Fitting a minibinder to the loops of a CbrC family protein

A binding site made of loops poses a mixed chemical problem. Exposed backbone groups need hydrogen-bond partners, hydrophobic side chains need cover, and acidic residues resist being parted from water. This site on a CbrC family protein presents all three to a 79-residue minibinder. The structures and effects described here come from a structural model, so they are plausible predictions that no measurement has confirmed.

Target sequence: MSELPKFKYQPNALELGIIEKKNIDCPVCEKNREYAYSGGIYAVEEVEFICPWCIADGSAAEKYDGMYVDDASCEEVSDQNKLTELVTKTPNYVSWQQEVWLAHHDDYCSFERYVGWKEIKHLKENLSDDIERIKSEYGLSQSEFEQYLVNDGGMQGYLFKCLHCDQHRLHIDTN

Starting binder: MSKKKLRAIDADGNVKYVPIEAIEKVPIEKLEKLLKEKDNPELQVDEDGNITGANLKSITVRRLLERALEKKLLKEKKK

A model of the two together, with the target as the first chain:
């Protein structure tokens, strides 16, 4: 058995349940595998499960001519190889609305965890630009932002980390 | 939360989220038209969620339309 692949832009996939321990027959490599991704792929074919090995090597995306992340929802980076790795070789996180993938230092950030205000209040200054952007977009005061942003709630936060410095990024959506 | 949906804009400028199944339902003639029409900055839908215009600069949208057309044309040859 090969070791579970690691994903540069999704480093916590197992801990977050994005990849789960589950016995499947992978429809791509046709092997019995002990891990599965069920978060979906933008493809015409319906795909219930994909093993992490077929995500990492790009074979599942190739078979279904599909993408895990919509390139239209990604911030722009100059190196198209980074975009390709993200959209064809990275398991996506689960979100209320279509995902957004944030960047910093001309590279995509890694998805760190699902958050509410409680989980990110220590990062208030670090996240100030994103918090002000979100408050403006949703017409929120600071107290409303802090009140409504609850992990596993109606306004959900998605915390990203720059791979090249201490900057974090924040995306939110609502159900 | 596992089902994939695409962001789109309706005729009134409101954001809608459209399931991929909406692309599968587009008939062949419309798919061909969407792939040849002038690009839109956003995927376009009507009030019922039917696709009315494509964002062909999106690799994801373009690939979905192309694959759906390919599959439908293949089914037509087998009839």
């Amino acid at each position: 058995m090969s070791e579970l692949p690691k994903f540069k832009y999704q480093p916590n996939a197992l801990e977050l349940g994005i990849i789960e321990k589950k016995n499947i027959d992978c429809p791509v490599c046709e092997k019995n595998r002990e891990y599965a991704y069920s978060g979906g792929i933008y493809a015409v074919e319906e795909v219930e499960f994909i093993c992490p090995w077929c995500i990492a090597d790009g074979s599942a995306a190739e078979k279904y001519d599909g993408m895990y992340v919509d390139d239209a929802s990604c911030e722009e980076v100059s190196d198209q190889n980074k975009l390709t790795e993200l959209v064809t070789k990275t398991p996506n996180y689960v979100s209320w609305q279509q995902e957004v993938w944030l960047a910093h230092h001309d590279d995509y950030c890694s998805f760190e965890r699902y958050v509410g205000w409680k989980e990110i209040k220590h990062l208030k200054e670090n996240l100030s630009d994103d918090i002000e952007r979100i408050k403006s977009e949703y017409g929120l005061s600071q107290s409303e932002f802090e009140q409504y942003l609850v992990n596993d709630g109606g306004m959900q936060g998605y915390l990203f980390k720059c791979l090249h410095c201490d900057q974090h990024r924040l995306h939110i959506d609502t159900n | 939360m596992s089902k994939k949906k695409l962001r789109a804009i309706d005729a009134d400028g409101n954001v809608k989220y459209v399931p991929i199944e909406a692309i599968e339902k587009v008939p062949i003639e419309k798919l061909e038209k969407l792939l040849k029409e002038k690009d839109n900055p956003e995927l376009q839908v009507d009030e019922d969620g039917n696709i009315t215009g494509a964002n062909l600069k999106s690799i994801t949208v373009r690939r979905l339309l192309e694959r759906a057309l390919e599959k439908k044309l293949l089914k037509e040859k087998k009839k």

Each variant carries mutations in the binder and is compared with the template, meaning the best design so far.

What does K4T do? The binder's K4 sits in a loop and lies against target G40, I41 and Y42. Predicted affinity is lower with threonine. T4 touches only Y42, and a salt bridge from binder R67 to target E45 disappears. In this setting, the shorter side chain seems to cover less of the target loop.

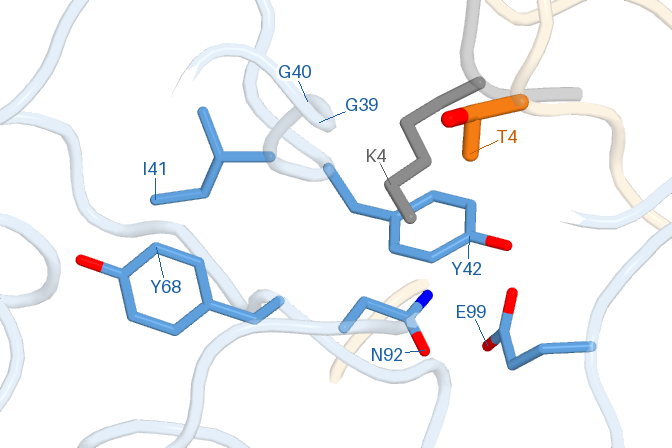
K4T, with the old side chain in gray, the new one in orange, and target residues including G40, I41 and Y42 in blue. Throughout, dashed lines are the polar contacts of just the one model drawn; the text counts only contacts that most of the models share.

How does E21D fare? E21, in the binder's first helix, lies near the like charge of target E46. The variant ranks about the same. Aspartate keeps the charge on a shorter arm and makes no lasting target contact, so any repulsion it relieves is probably minor.

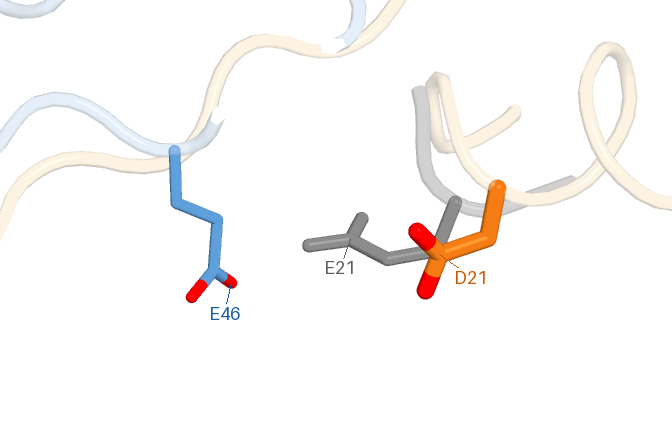
E21D beside target E46.

What happens when K71E reverses a charge? K71, in the binder's third helix, rests against target V44. The predicted effect is neutral. E71 only grazes V44, and binder R67 again loses its salt bridge to target E45, which suggests that this bridge is dispensable.

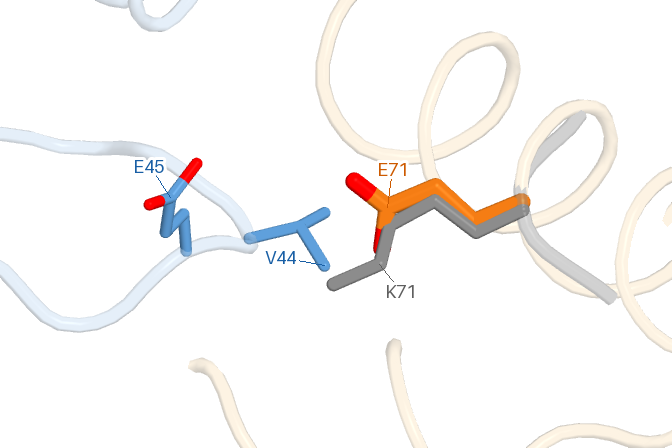
K71E with target V44 and E45.

What about two new rings, K4H and A68F? K4 lies along target G40, I41 and Y42, while A68 in the third helix hardly reaches target V44. Predicted affinity is essentially unchanged. H4 keeps the lysine's partners and hydrogen bonds to the backbone of target G39, and F68 settles against V44. Binder M1 meets target Q156, and binder R67 trades its bridge to target E45 for contact with target D65. Added contacts need not add up to a better design.

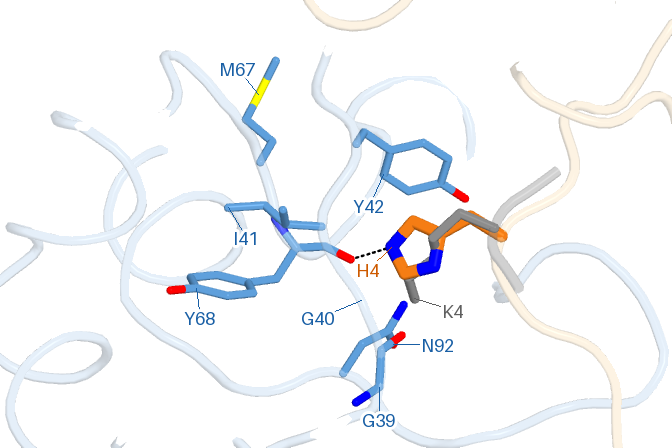
K4H among target residues including G39, G40, I41 and Y42.

Does the change of branching in I20L matter? I20, in the first helix, leans on target Y42. The ranking holds steady. Leucine touches the same tyrosine, so either hydrophobic shape appears to serve here.

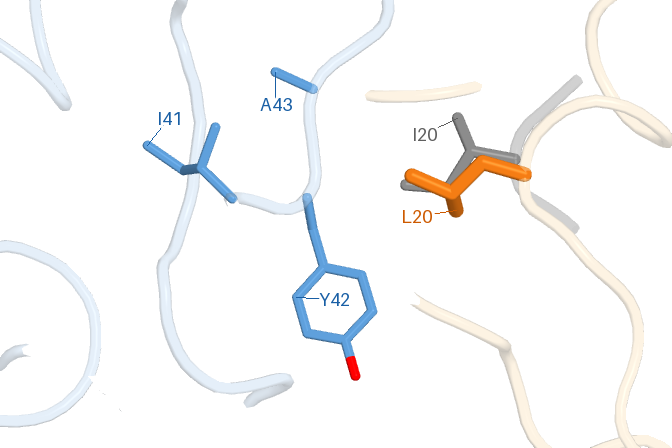
I20L with target I41, Y42 and A43.

How do E24D and I59K work together? E24 in the first helix touches target V44. I59 in the third helix contacts target M67 and D71, and its backbone hydrogen bonds to D71. The pair is computed to be neutral. D24 pulls almost clear of V44, while K59 preserves the isoleucine's contacts, plausibly because lysine's hydrocarbon stem can stand in for an aliphatic side chain.

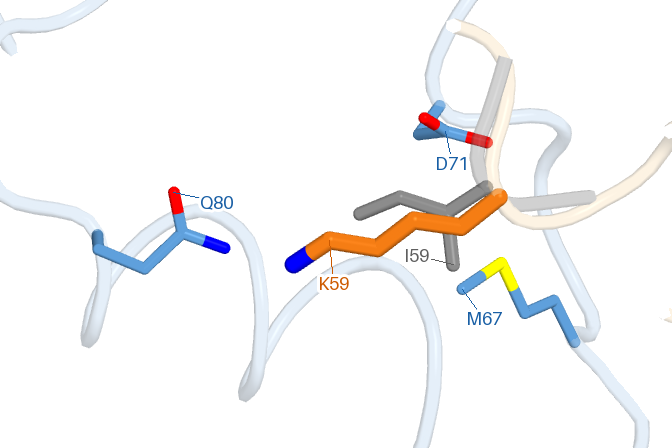
I59K, made alongside E24D, with target M67, D71 and Q80.

And if I59K is paired with L6V? L6, on the binder's first strand, sits against target Y42, and I59 against target M67 and D71. This variant ranks worse, leaving the starting design as the template. Both new residues keep the old partners, so the contacts do not explain the drop, and neither mutation can be blamed alone.

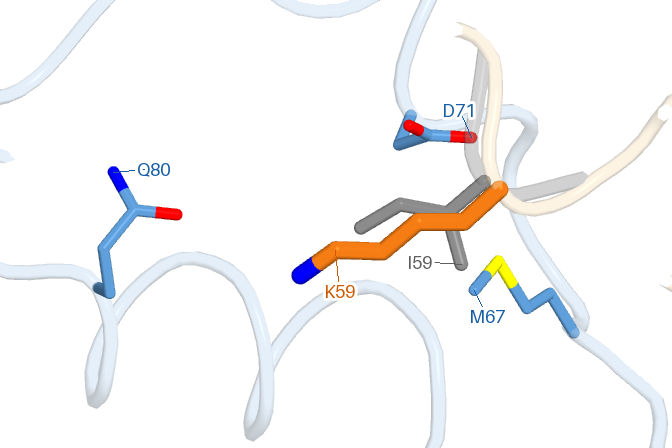
I59K, made alongside L6V, with target M67, D71 and Q80.

What comes of V26M? V26 lies in a binder loop and has no consistent contact with the target. The mutation is computed to be favorable, and this variant becomes the template. M26 has no consistent target contact either, but binder R67 now rests against target Y64 and D65. Methionine may act indirectly by adjusting the binder's own packing, though the contacts cannot establish that.

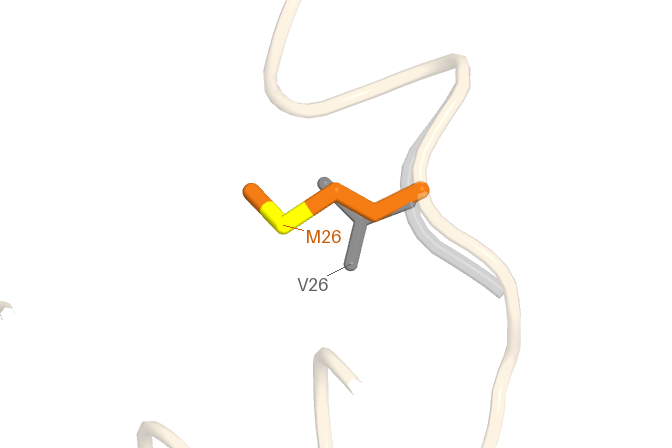
V26M, with no target residue close enough to be drawn.

What if E24L removes a charge from the first helix? E24 holds its acidic side chain against target V44. Predicted affinity is higher, and E24L joins V26M in the template. L24 touches the same valine and probably suits it better, since leucine covers a hydrophobic surface without the cost of stripping water from a carboxylate.

Contacts also shift elsewhere. Binder K4 gains a hydrogen bond to the backbone of target Y68, and the backbone of binder K5 bonds to target Y42. Meanwhile binder T60 leaves target M67, and binder R67 lets go of target Y64 and the backbone of target K63.

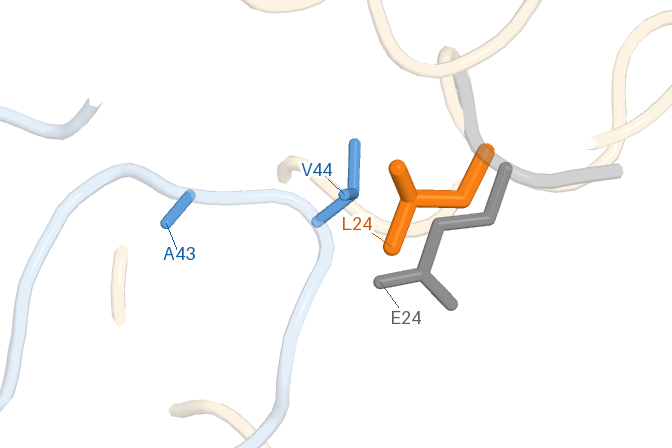
E24L with target A43 and V44.

How does the new template respond to S58N? S58, in a binder loop, hydrogen bonds to target D70 and D71. The ranking barely moves. Asparagine keeps the bond to D71, gives up D70 and touches target A72, apparently an even trade.

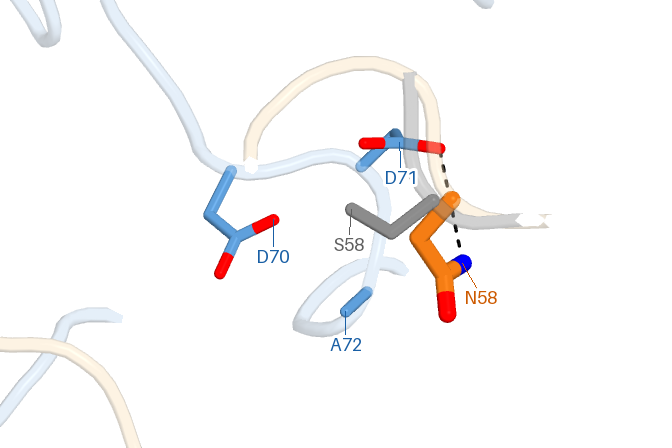
S58N with target D70, D71 and A72.

What does L6V do by itself? L6 still rests on target Y42. The predicted effect is neutral, so leucine stays. V6 touches target Y42 and Q98, and the backbone of binder M1 bonds to target E46. The smaller hydrophobic residue seems adequate, at least on this template.

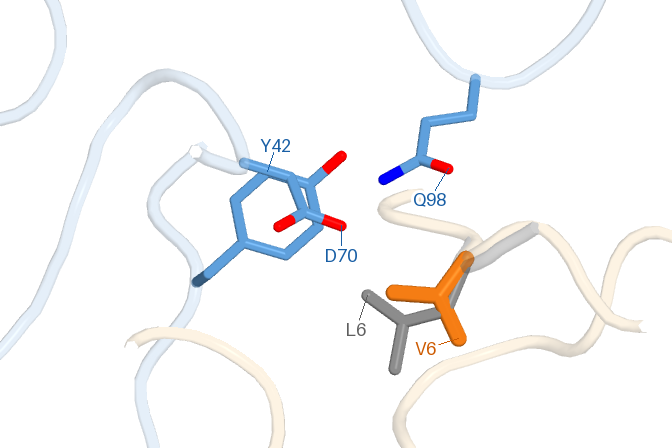
L6V with target Y42, D70 and Q98.

What follows from replacing two arginines through R7Y and R63M? R7, on the first strand, hydrogen bonds through its backbone to target Q98, and R63 in the third helix forms a salt bridge with target D65. Predicted affinity is far lower. Y7 keeps the backbone bond, while M63 touches target D65 and G66 but cannot pair with a charge. The missing bridge may contribute, although this variant cannot separate the two mutations.

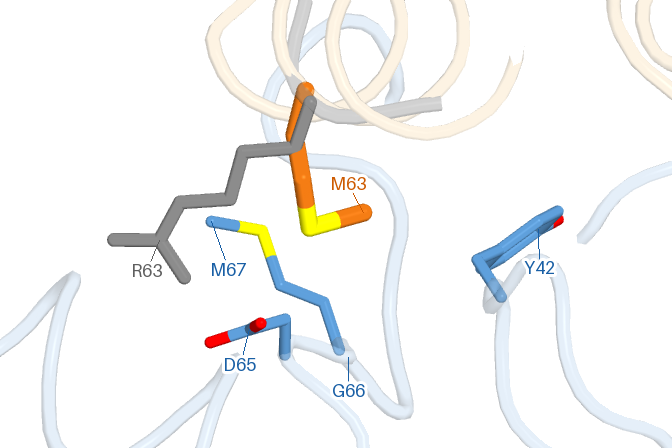
R63M with target Y42, D65, G66 and M67.

How does K71L fare? On this template, binder K71 only brushes target V44. The predicted effect is negative. L71 makes fuller contact with the valine, but the backbone bond from binder K5 to target Y42 is lost. Closer packing at this edge may shift the binder at the expense of its strand.

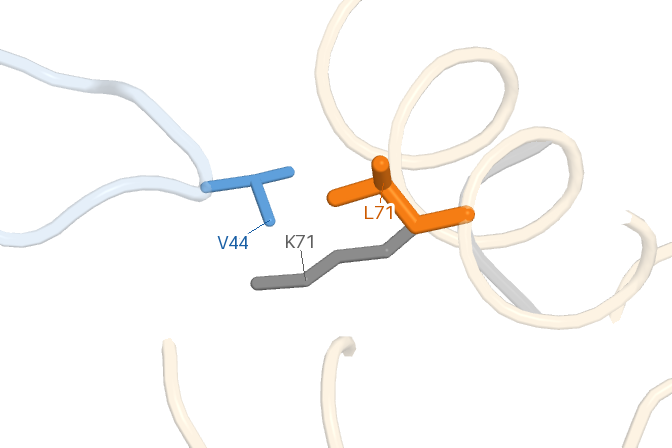
K71L beside target V44.

What about R7L, with R63 left in place? R7's contact with the target is its backbone bond to Q98. The variant ranks far worse. L7 retains that bond, so the contacts leave the loss unexplained. Both variants lacking R7 fall sharply, which hints that its side chain matters, perhaps through attraction to an acidic target or through support of the binder's fold.

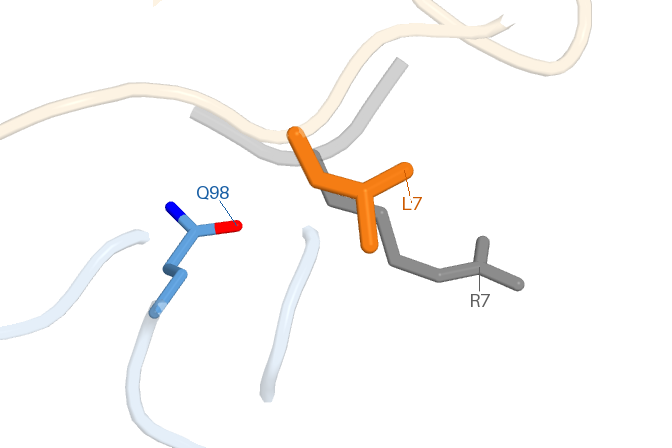
R7L beside target Q98.

What does an aromatic ring do in L24Y? L24 lies against target V44. The mutation is computed to be unfavorable. Y24 contacts target A43 and V44 and hydrogen bonds to the A43 backbone, yet its bulk or partly buried hydroxyl may cost more than those contacts return. Among the residues tried here, the predictions prefer leucine to both the acids and the ring.

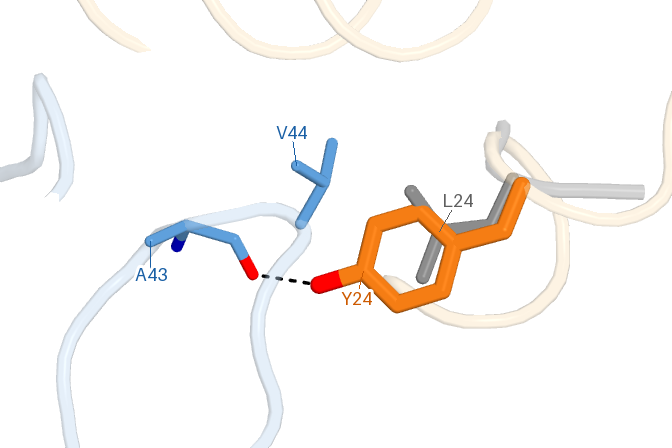
L24Y with target A43 and V44.

What is the effect of I59K alone? I59 touches target M67 and D71 and bonds to D71 through its backbone. Predicted affinity stays about level, and isoleucine is kept. K59 reproduces those contacts without forming a salt bridge to D71, which may be why the added charge brings no benefit. Since L6V is also neutral on this template, their earlier joint loss may reflect the combination or the older background.

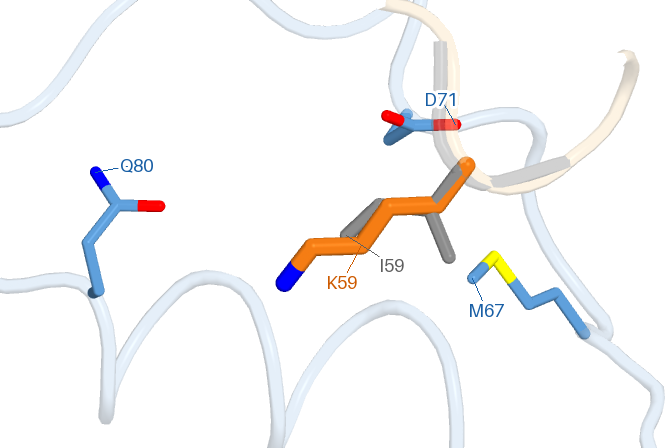
I59K with target M67, D71 and Q80.

What happens when K4T is combined with K5Q? K4 lies along target G40, I41 and Y42 and bonds to the backbone of target Y68. K5, on the first strand, makes backbone hydrogen bonds to target Y42 and Q98. The variant ranks better, and both mutations enter the template.

T4 loses the Y68 bond but this time keeps G40, I41 and Y42. Q5 retains its backbone bonds and adds a hydrogen bond to the backbone of target W96, while binder K3 bonds to the backbone of target S38 and touches target G39. Glutamine may anchor this segment so that threonine fits where it previously fell short. However, K5Q is not tested alone and the template has changed since the earlier K4T, so the credit belongs to the pair.

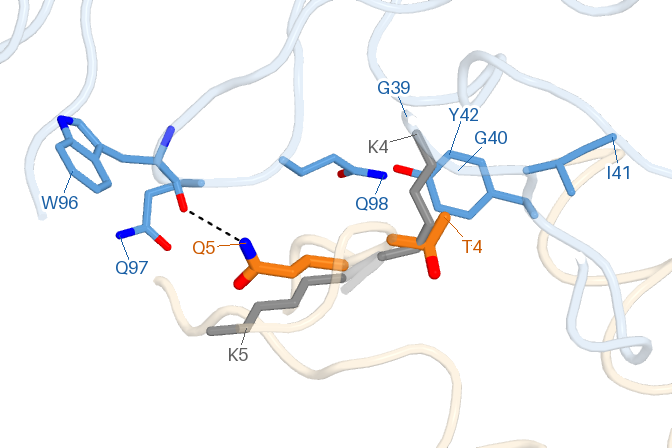
K4T and K5Q with target residues including G40, I41, Y42, W96 and Q98.

Does the change of branching in L64I matter? L64, in the binder's third helix, sits against target A43. Predicted affinity is lower, even though I64 keeps A43 and also reaches target Y42. Isoleucine branches closer to the backbone and is generally less comfortable in a helix, which may outweigh the extra contact.

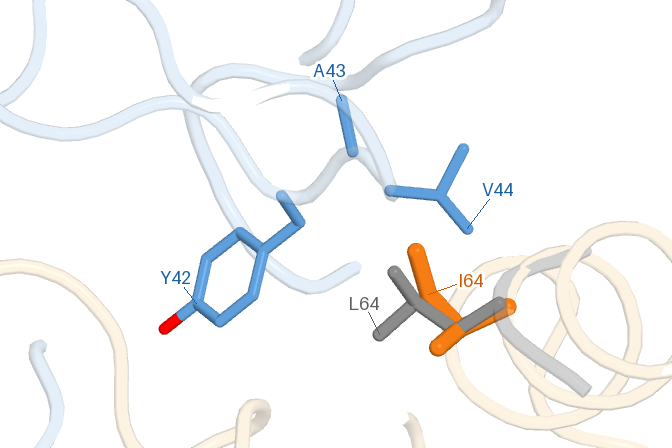
L64I with target Y42, A43 and V44.

The best design overall carries K4T, K5Q, E24L and V26M. It ranks far better than the starting binder, and its interface is predicted with confidence.

Final binder: MSKTQLRAIDADGNVKYVPIEAILKMPIEKLEKLLKEKDNPELQVDEDGNITGANLKSITVRRLLERALEKKLLKEKKK

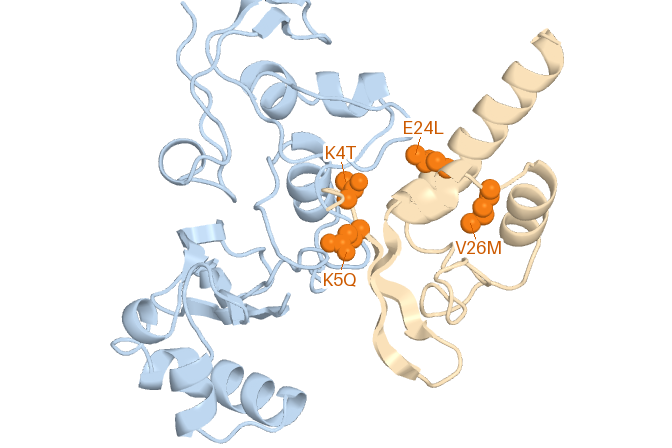
The final complex, with the target in pale blue, the binder in pale orange and the side chains that differ from the start as orange spheres.

For this target, the predictions favor a binder whose opening loop and first strand hydrogen bond along the target loops around Y42 and Q98. Threonine at binder position 4 is favored in company with glutamine at 5, and arginine is strongly preferred at 7. Aliphatic residues at binder positions 6 and 20 cover target Y42 with some freedom of shape, while leucine at 24 suits target V44 and leucine at 64 suits target A43. Methionine at binder position 26 appears to help indirectly.

On the acidic side of the site, the modelled interface pairs binder S58 and T60 with target D71, T60 also with D70, and binder R63 and R67 with target D65. Binder Y17 lies against target Q97 and Q98. Of these binder residues, only S58 is varied alone, and it tolerates asparagine, much as neighboring position 59 tolerates lysine. The predictions argue against replacing binder R7 with a hydrophobic residue, and against tyrosine at 24, isoleucine at 64 and leucine at 71, even though those last three each add contact with the target.